The target is a DUF2141 domain-containing protein from Curvibacter. Its binding site consists mostly of loops, rich in nonpolar side chains, beside a few strand residues.

Target sequence: MSILQRAFRVLPAGLVSMFLGAGLAQAADLTVVVGGVTKAEGQVMVALFNDAAGFPRGKVLNGQMTPAKPGQVEVTFKDLAPGTYAVSAYQDLNSNQRLDANMVGMPTEPYGFSRDAKGQFGPPKFGDAAIQVGSEAQRIQFKLSGQ

Starting binder sequence: MSFKELLEKLKKEVKKPKMDRKEAQKILDEIARKLAYYYTPGGFGGEPEDGGEPDYEQMKELRNLMKEVIKKHPEFKKEAEKYLKEYEKAYFNQ

The two are predicted to dock like this:
């Protein structure tokens, strides 16, 4: 009788612990440090992707923007499920929420991708920019370039 | 209109004995918008557009069309040299 009642109480607590341990311990924060910011103008736009088909022009998983500061800026994406992600960033110098381009379509505002990935005639592939997010908080860095 | 279709339109214009400045500029502007779209990171600039990314051969063809303009259409030589210089700088990095 008392052993079964103790087992029942432990079972609910054990069940809650199992859900909390499995679910919450497997969600992690990703801090993205964007370096190579040379001008204190506009905002740094940071986009997070978890789907190769959408990278980098499709629908973002989450996006953040932060005022530009010389050197580097950072943003944090909270509570990410474990998995494969890619990040893009650009500096929106004139706050038009677009990456401006020249007469031949080349970006004139600074931009970059996770792992400092580059493409030859367009953006890099998702796999070239891919990072792994596990169960612990993670910090990545890449630089704005291209002009 | 896809990048391939724009490239074919430009090619037809360049092959004419006399190239129409306004039509050629319109095609080049549309090509520039397509290249900007494919090269620009998404998420903040709008929905994806139709058509595929240009491949290496299509980019070489675009560059070569500017060289053809320089040779065949001297009235546009200066403009074509500017495009050629910018394409080389942006996409061929030599």
């Amino acid at each position: 009788m008392s052993i079964l009642q103790r087992a029942f109480r432990v079972l609910p607590a054990g069940l809650v612990s199992m859900f909390l341990g499995a679910g919450l311990a497997q969600a992690a924060d990703l801090t993205v440090v964007v370096g190579g910011v040379t001008k204190a103008e506009g905002q740094v736009m940071v986009a997070l992707f978890n789907d190769a088909a959408g990278f980098p022009r499709g629908k973002v998983l989450n996006g953040q923007m932060t005022p530009a500061k010389p050197g580097q800026v950072e943003v944090t994406f909270k509570d990410l499920a474990p998995g494969t992600y890619a990040v893009s960033a650009y500096q929106d110098l004139n706050s038009n929420q677009r990456l401006d381009a020249n007469m031949v379509g080349m970006p004139t505002e600074p931009y970059g991708f996770s792992r400092d990935a580059k493409g030859q005639f367009g953006p890099p592939k998702f796999g070239d920019a891919a990072i792994q997010v596990g169960s612990e908080a993670q910090r990545i860095q890449f630089k704005l370039s291209g002009q | 209109m896809s990048f391939k279709e724009l490239l074919e339109k430009l090619k037809k214009e360049v092959k004419k004995p006399k190239m129409d400045r306004k039509e050629a500029q319109k095609i080049l502007d549309e090509i520039a918008r397509k290249l900007a779209y494919y090269y620009t990171p998404g998420g903040f600039g709008g929905e994806p557009e139709d058509g595929g990314e240009p491949d290496y051969e299509q980019m070489k063809e675009l560059r070569n069309l500017m060289k053809e303009v320089i040779k065949k259409h001297p009235e546009f030589k200066k403009e074509a040299e500017k495009y050629l210089k910018e394409y080389e700088k942006a996409y061929f990095n030599q």

Binder helices 2 and 4 flank the target's hydrophobic M103 to P107 loop, while helices 3 and 4 meet target F121. The binder loop after helix 2 reaches target P56, R57 and L99. All structures and binding effects described here are computed, not measured. Each mutant is built from and compared with the reference, the best binder so far, which is initially the starting design.

## Mutant 1

L35->N, in binder helix 2, leaves predicted affinity about the same. The leucine only grazes target V104 and G105, and the asparagine rests against G105, so there is probably little hydrophobic burial to lose. Nearby, binder Y39 trades target F121 for P123, and binder P41 trades target L99 and F113 for A47. The mutation is not kept.

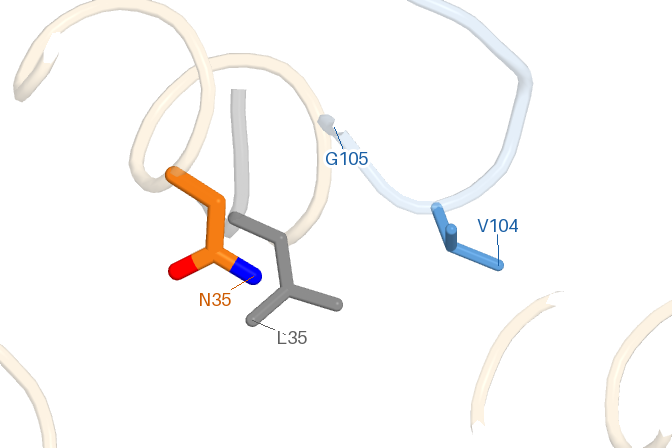
L35->N beside target V104 and G105, with the old side chain gray, the new one orange and target residues blue. The close-ups each come from a single predicted structure, whose polar contacts are dashed; the text counts only contacts that most of the models share.

## Mutant 2

With E86->Q in helix 4, the design is predicted to bind about as well as the reference. Glutamate lies against target M103 and V104, whereas glutamine retains only V104. Both partners are nonpolar, which may explain why the charge is dispensable. The reference stands.

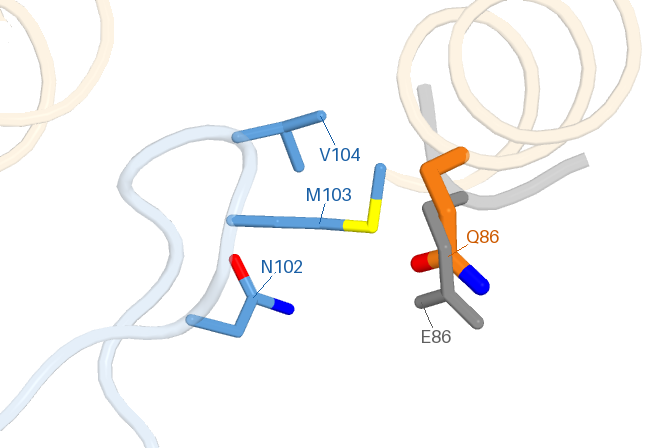
E86->Q with target N102, M103 and V104.

## Mutant 3

The loop mutation D50->E is expected to have little effect on affinity. Neither side chain stays in contact with the target, and the charge is conserved. Elsewhere, binder Y38 gains target P123 and binder P41 loses target F113. The binder keeps D50.

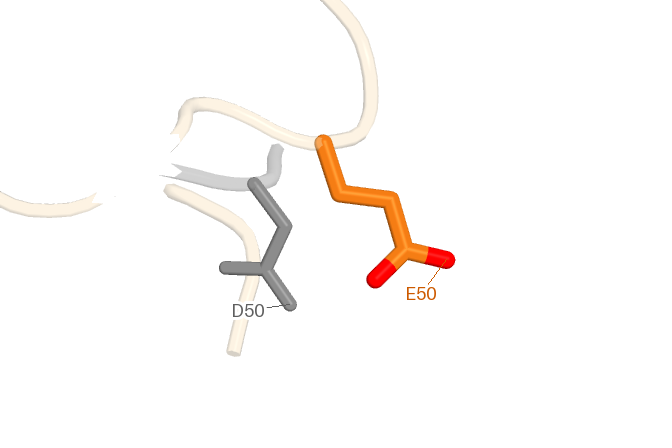
D50->E, with no target residue near enough to draw.

## Mutant 4

Combining Y37->F, Y39->L and Y87->F leaves predicted affinity roughly level. The pose shifts, however. Binder Y39 lies against target M106, P107, F121 and G122, but leucine finds no lasting partner. Meanwhile, position 37 extends its reach from target R57 alone to L99, P107, Y111, F113 and P123, so one ring may be compensating for another. Position 87 stays on target V104. The reference is unchanged.

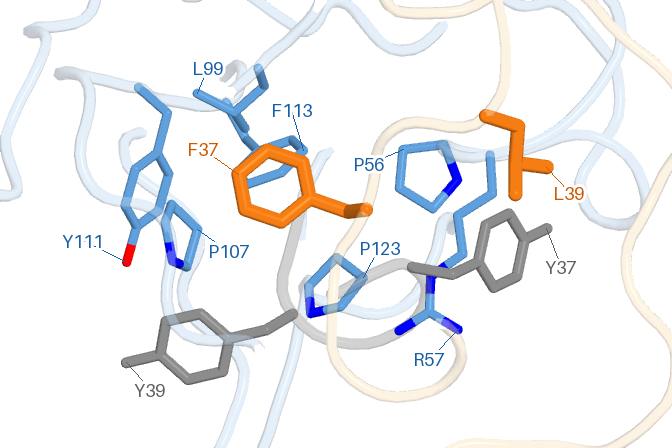
Y39->L and Y37->F near target R57, L99, P107, Y111, F113 and P123, with the old binder overlaid on the new pose.

## Mutant 5

The mutant carrying F44->T, E86->V and Y91->S is predicted to bind worse and is discarded. It yields no reliable complex, so only the old contacts offer clues. Binder F44 touches target M45, V46 and G63, while binder Y91 contacts target V104 and F121 and hydrogen-bonds to the V104 backbone. Serine is probably too short to do the same, but the loss of the F44 ring or the branched valine in helix 4 could also matter.

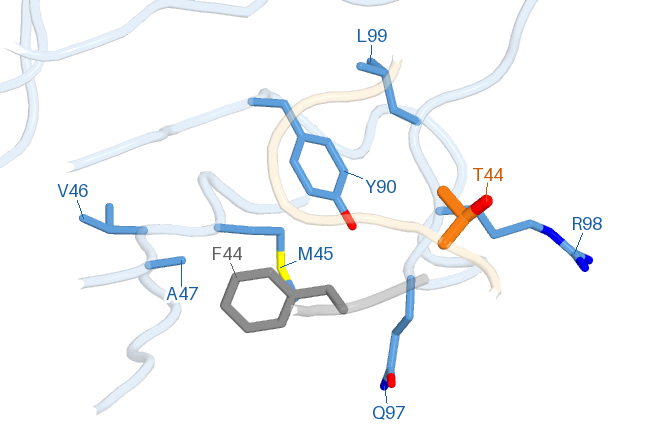
F44->T overlaid on the reference pose, near target M45, V46, A47, Y90 and L99.

## Mutant 6

Y39->N, in helix 2, makes no appreciable difference to predicted binding. Asparagine gives up the ring's contacts with target M106, F121 and G122, retains P107 and hydrogen-bonds to the backbone of target G105. That bond plausibly offsets the lost packing. The mutation is not carried forward.

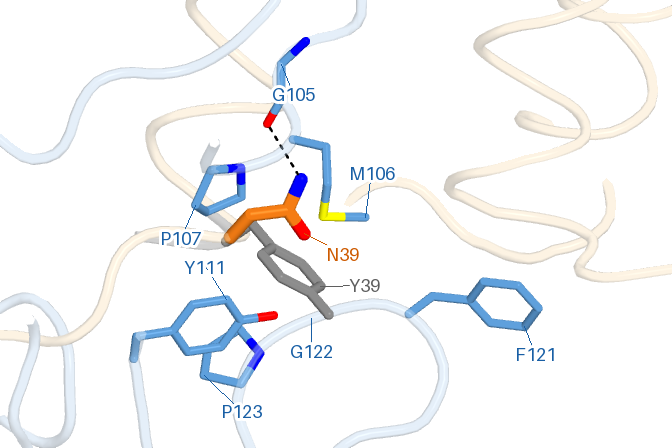
Y39->N among target G105, M106, P107, F121 and G122.

## Mutant 7

Predicted affinity holds steady with E86->S. Like glutamine, serine keeps target V104 and lets go of M103, suggesting that this position needs neither the length nor the charge of glutamate. The reference stays.

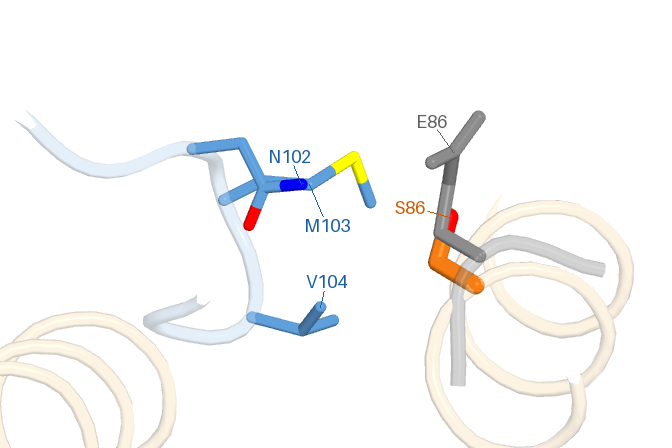
E86->S next to target N102, M103 and V104.

## Mutant 8

Together, A36->T, E86->Q and A90->G are predicted to diminish binding and are rejected. The mutant cannot be placed with confidence. In the reference, binder A36 sits against target G105 and binder A90 against target M106. Since E86->Q is tolerated alone, suspicion falls on the other two: threonine may crowd a close approach, and glycine removes a methyl contact and may loosen helix 4.

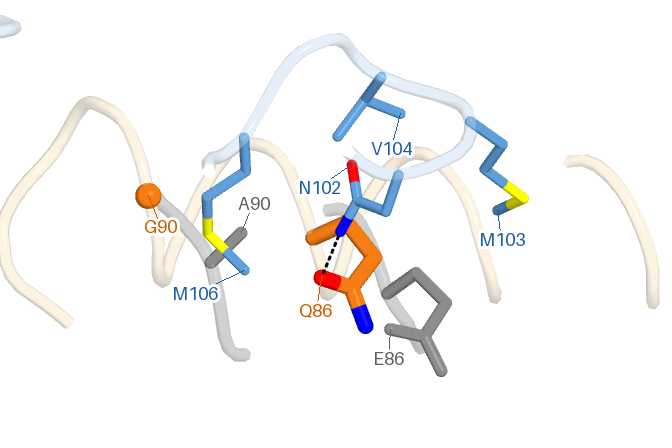
E86->Q and A90->G with target N102, M103, V104 and M106.

## Mutant 9

E86->F is expected to reduce affinity and is dropped. Glutamate's neighbors, target M103 and V104, might seem to invite a hydrophobic ring, yet no dependable pose emerges. Given that glutamine and serine are tolerated, the rigid ring may simply be too bulky.

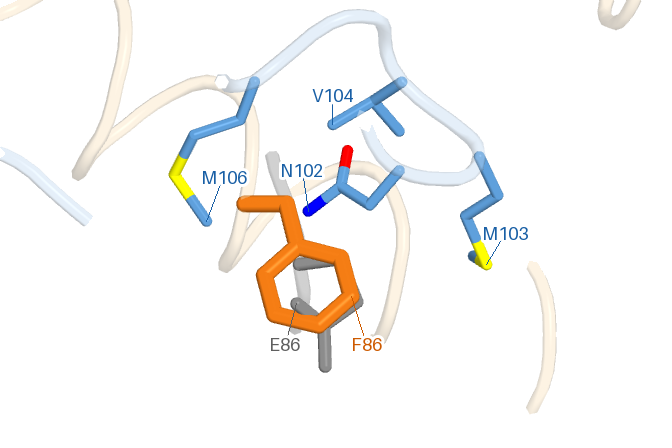
E86->F beside target N102, M103, V104 and M106.

## Mutant 10

With Y39->W, T40->N and E53->P, the design is predicted to bind better and becomes the reference. Tryptophan keeps target M106, P107 and G122, gives up F121, and adds Y111, F113 and P123. Its broad indole ring appears well suited to these prolines and aromatics. Binder N40 preserves threonine's contact with target L99 and adds a hydrogen bond to its backbone. Binder P53 touches target P123, replacing glutamate's salt bridge to target R57. Any of the three could contribute to the gain.

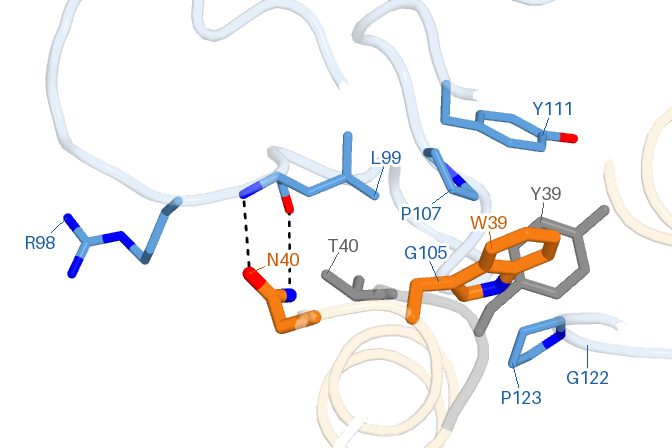
Y39->W and T40->N among target L99, P107, Y111, G122 and P123.

## Mutant 11

L35->F, Y38->Q and F44->A produce no clear change in predicted affinity. Position 35 still meets target G105, and position 38 still meets target P123. Binder F44 has no persistent partner in this reference, nor does alanine, and the backbone hydrogen bond from binder G42 to target P56 disappears. These side chains seem peripheral, and none of the mutations is kept.

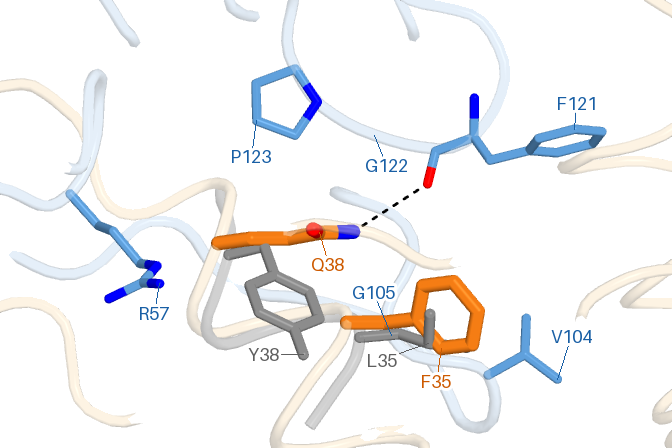
Y38->Q and L35->F near target R57, V104, G105 and P123.

## Mutant 12

Predicted affinity falls sharply with L35->K, Y38->W and W39->Q, so the reference is retained. No trustworthy complex is obtained. Removing the indole from the patch around target P107, Y111 and F113 is a plausible cause. However, asparagine at 39 is tolerated in the starting design, so a charge near target G105 or extra bulk near P123 may share the blame.

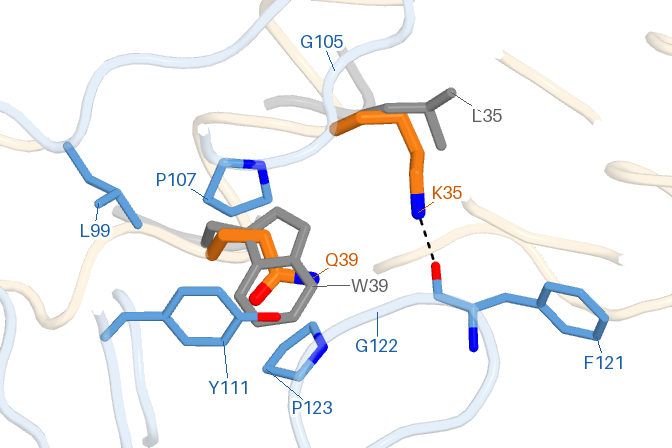
W39->Q and L35->K with target L99, G105, P107, Y111 and P123.

## Mutant 13

Y56->E, in helix 3, is predicted to boost binding greatly and is carried forward. Both tyrosine and glutamate lie against target F121, so the contacts do not explain the gain. One possibility is that a slimmer, flexible side chain fits more easily beside a ring that binder M59, Y91 and F92 also surround.

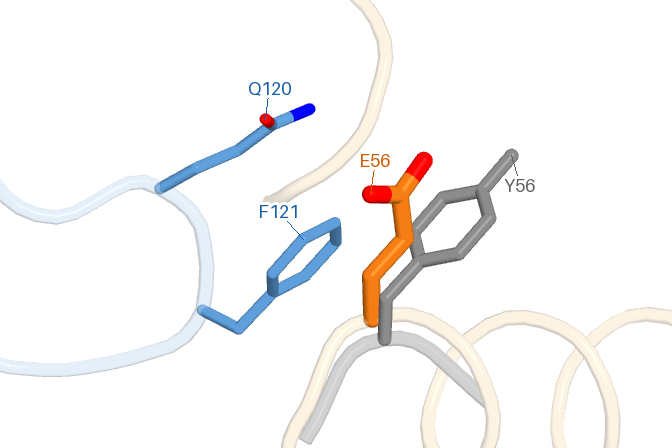
Y56->E beside target Q120 and F121.

## Mutant 14

A binder with A32->H, E56->W and Y83->W is predicted to bind far more weakly and is set aside. Its placement is uncertain. In the reference, binder A32 touches target V104, binder Y83 touches target M103 and V104, and binder E56 touches target F121. Every mutation enlarges a side chain already in contact, so crowding is likely, though it cannot be assigned to one position.

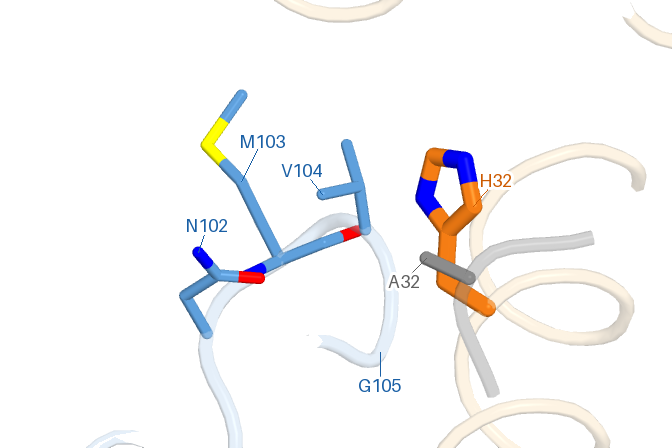
A32->H next to target N102, M103, V104 and G105.

## Mutant 15

Predicted affinity rises with F44->Q, which joins the reference. The phenylalanine now only brushes target G58 and K59, and glutamine has no stable contact of its own. The difference appears next door, where binder G43 forms backbone-to-backbone hydrogen bonds with target R57 and G58. A polar residue may let the loop settle into this pairing. Simply removing the ring may not suffice, since alanine brings no gain alongside the other mutations of mutant 11.

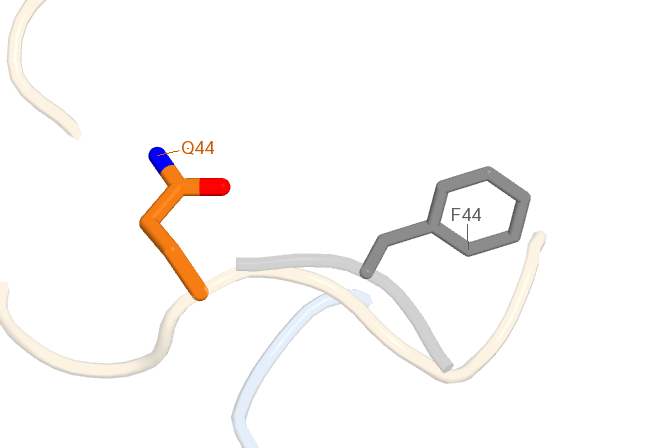
F44->Q with the old binder overlaid on the new pose and no target residue close enough to draw.

## Mutant 16

Y83->E, in helix 4, is expected to reduce affinity severely and is not adopted. The tyrosine covers target M103 and V104, and with glutamate no convincing pose is found. The likely cost is the exchange of aromatic packing for a charge against nonpolar side chains. The same substitution thus has opposite predicted effects at binder positions 56 and 83.

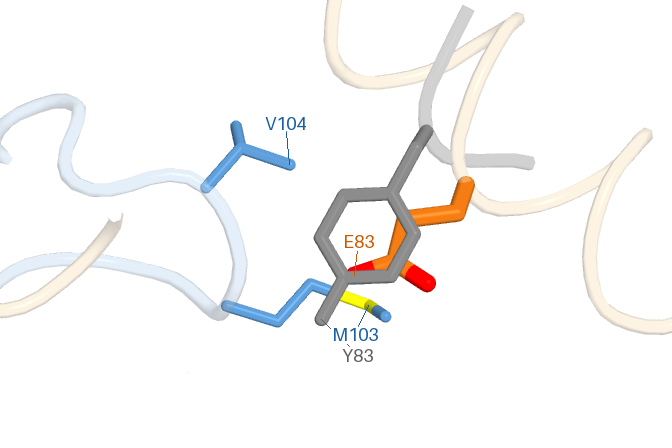
Y83->E with target M103 and V104.

## Mutant 17

The combination of A32->E, N40->Y and A90->R is predicted to bind much worse, and the reference stands. With no reliable complex, the causes can only be inferred. Long, charged side chains replace the alanines against target V104 and M106, while tyrosine probably cannot reproduce the hydrogen bond from binder N40 to the backbone of target L99.

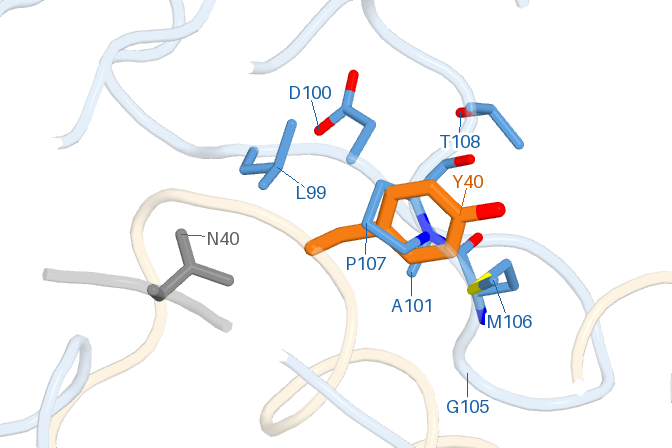
N40->Y overlaid on the reference pose, near target L99, D100, A101, M106 and P107.

## What the target wants from a binder

The best design is mutant 15, which carries Y39->W, T40->N, F44->Q, E53->P and Y56->E and is predicted to bind far more tightly than the start.

Its sequence: MSFKELLEKLKKEVKKPKMDRKEAQKILDEIARKLAYYWNPGGQGGEPEDGGPPDEEQMKELRNLMKEVIKKHPEFKKEAEKYLKEYEKAYFNQ

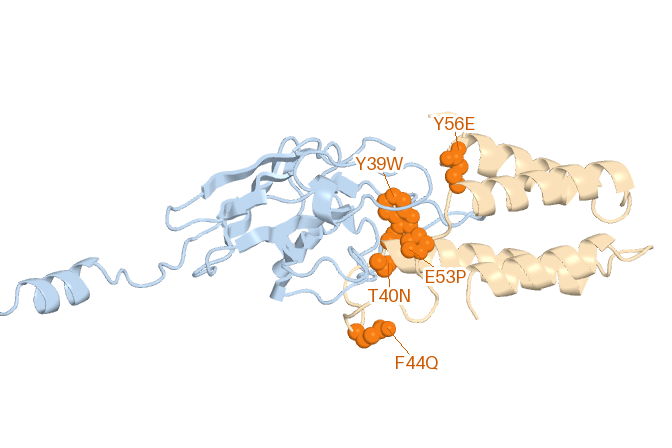
The whole final complex, with the target pale blue, the binder pale orange and side chains that differ from the start as orange spheres.

The predictions favor a close, largely nonpolar fit around the target's M103 to M106 stretch, supplied by alanines at binder positions 32, 36 and 90 and aromatic rings at 83, 87 and 91. Of these, only Y83 is tested by a single mutation. At binder position 86, glutamate, glutamine and serine serve about equally.

Against target P107, Y111, F113 and P123, the favored arrangement is binder W39, accompanied by P53 and by N40, which bonds to the backbone of target L99. These three are supported only as a group. Target F121 is best met by binder E56 alongside M59, Y91 and F92. In the binder loop, the predictions favor a polar glutamine at 44, with G43 pairing to the backbone of target R57 and G58.

They argue against glutamate at binder position 83 and phenylalanine at 86. With less certainty, because the evidence comes from combined mutations, they also discourage larger or charged replacements for the contacting alanines, glycine at 90, tryptophan at 56 or 83, and the removal of the rings of binder W39 and Y91.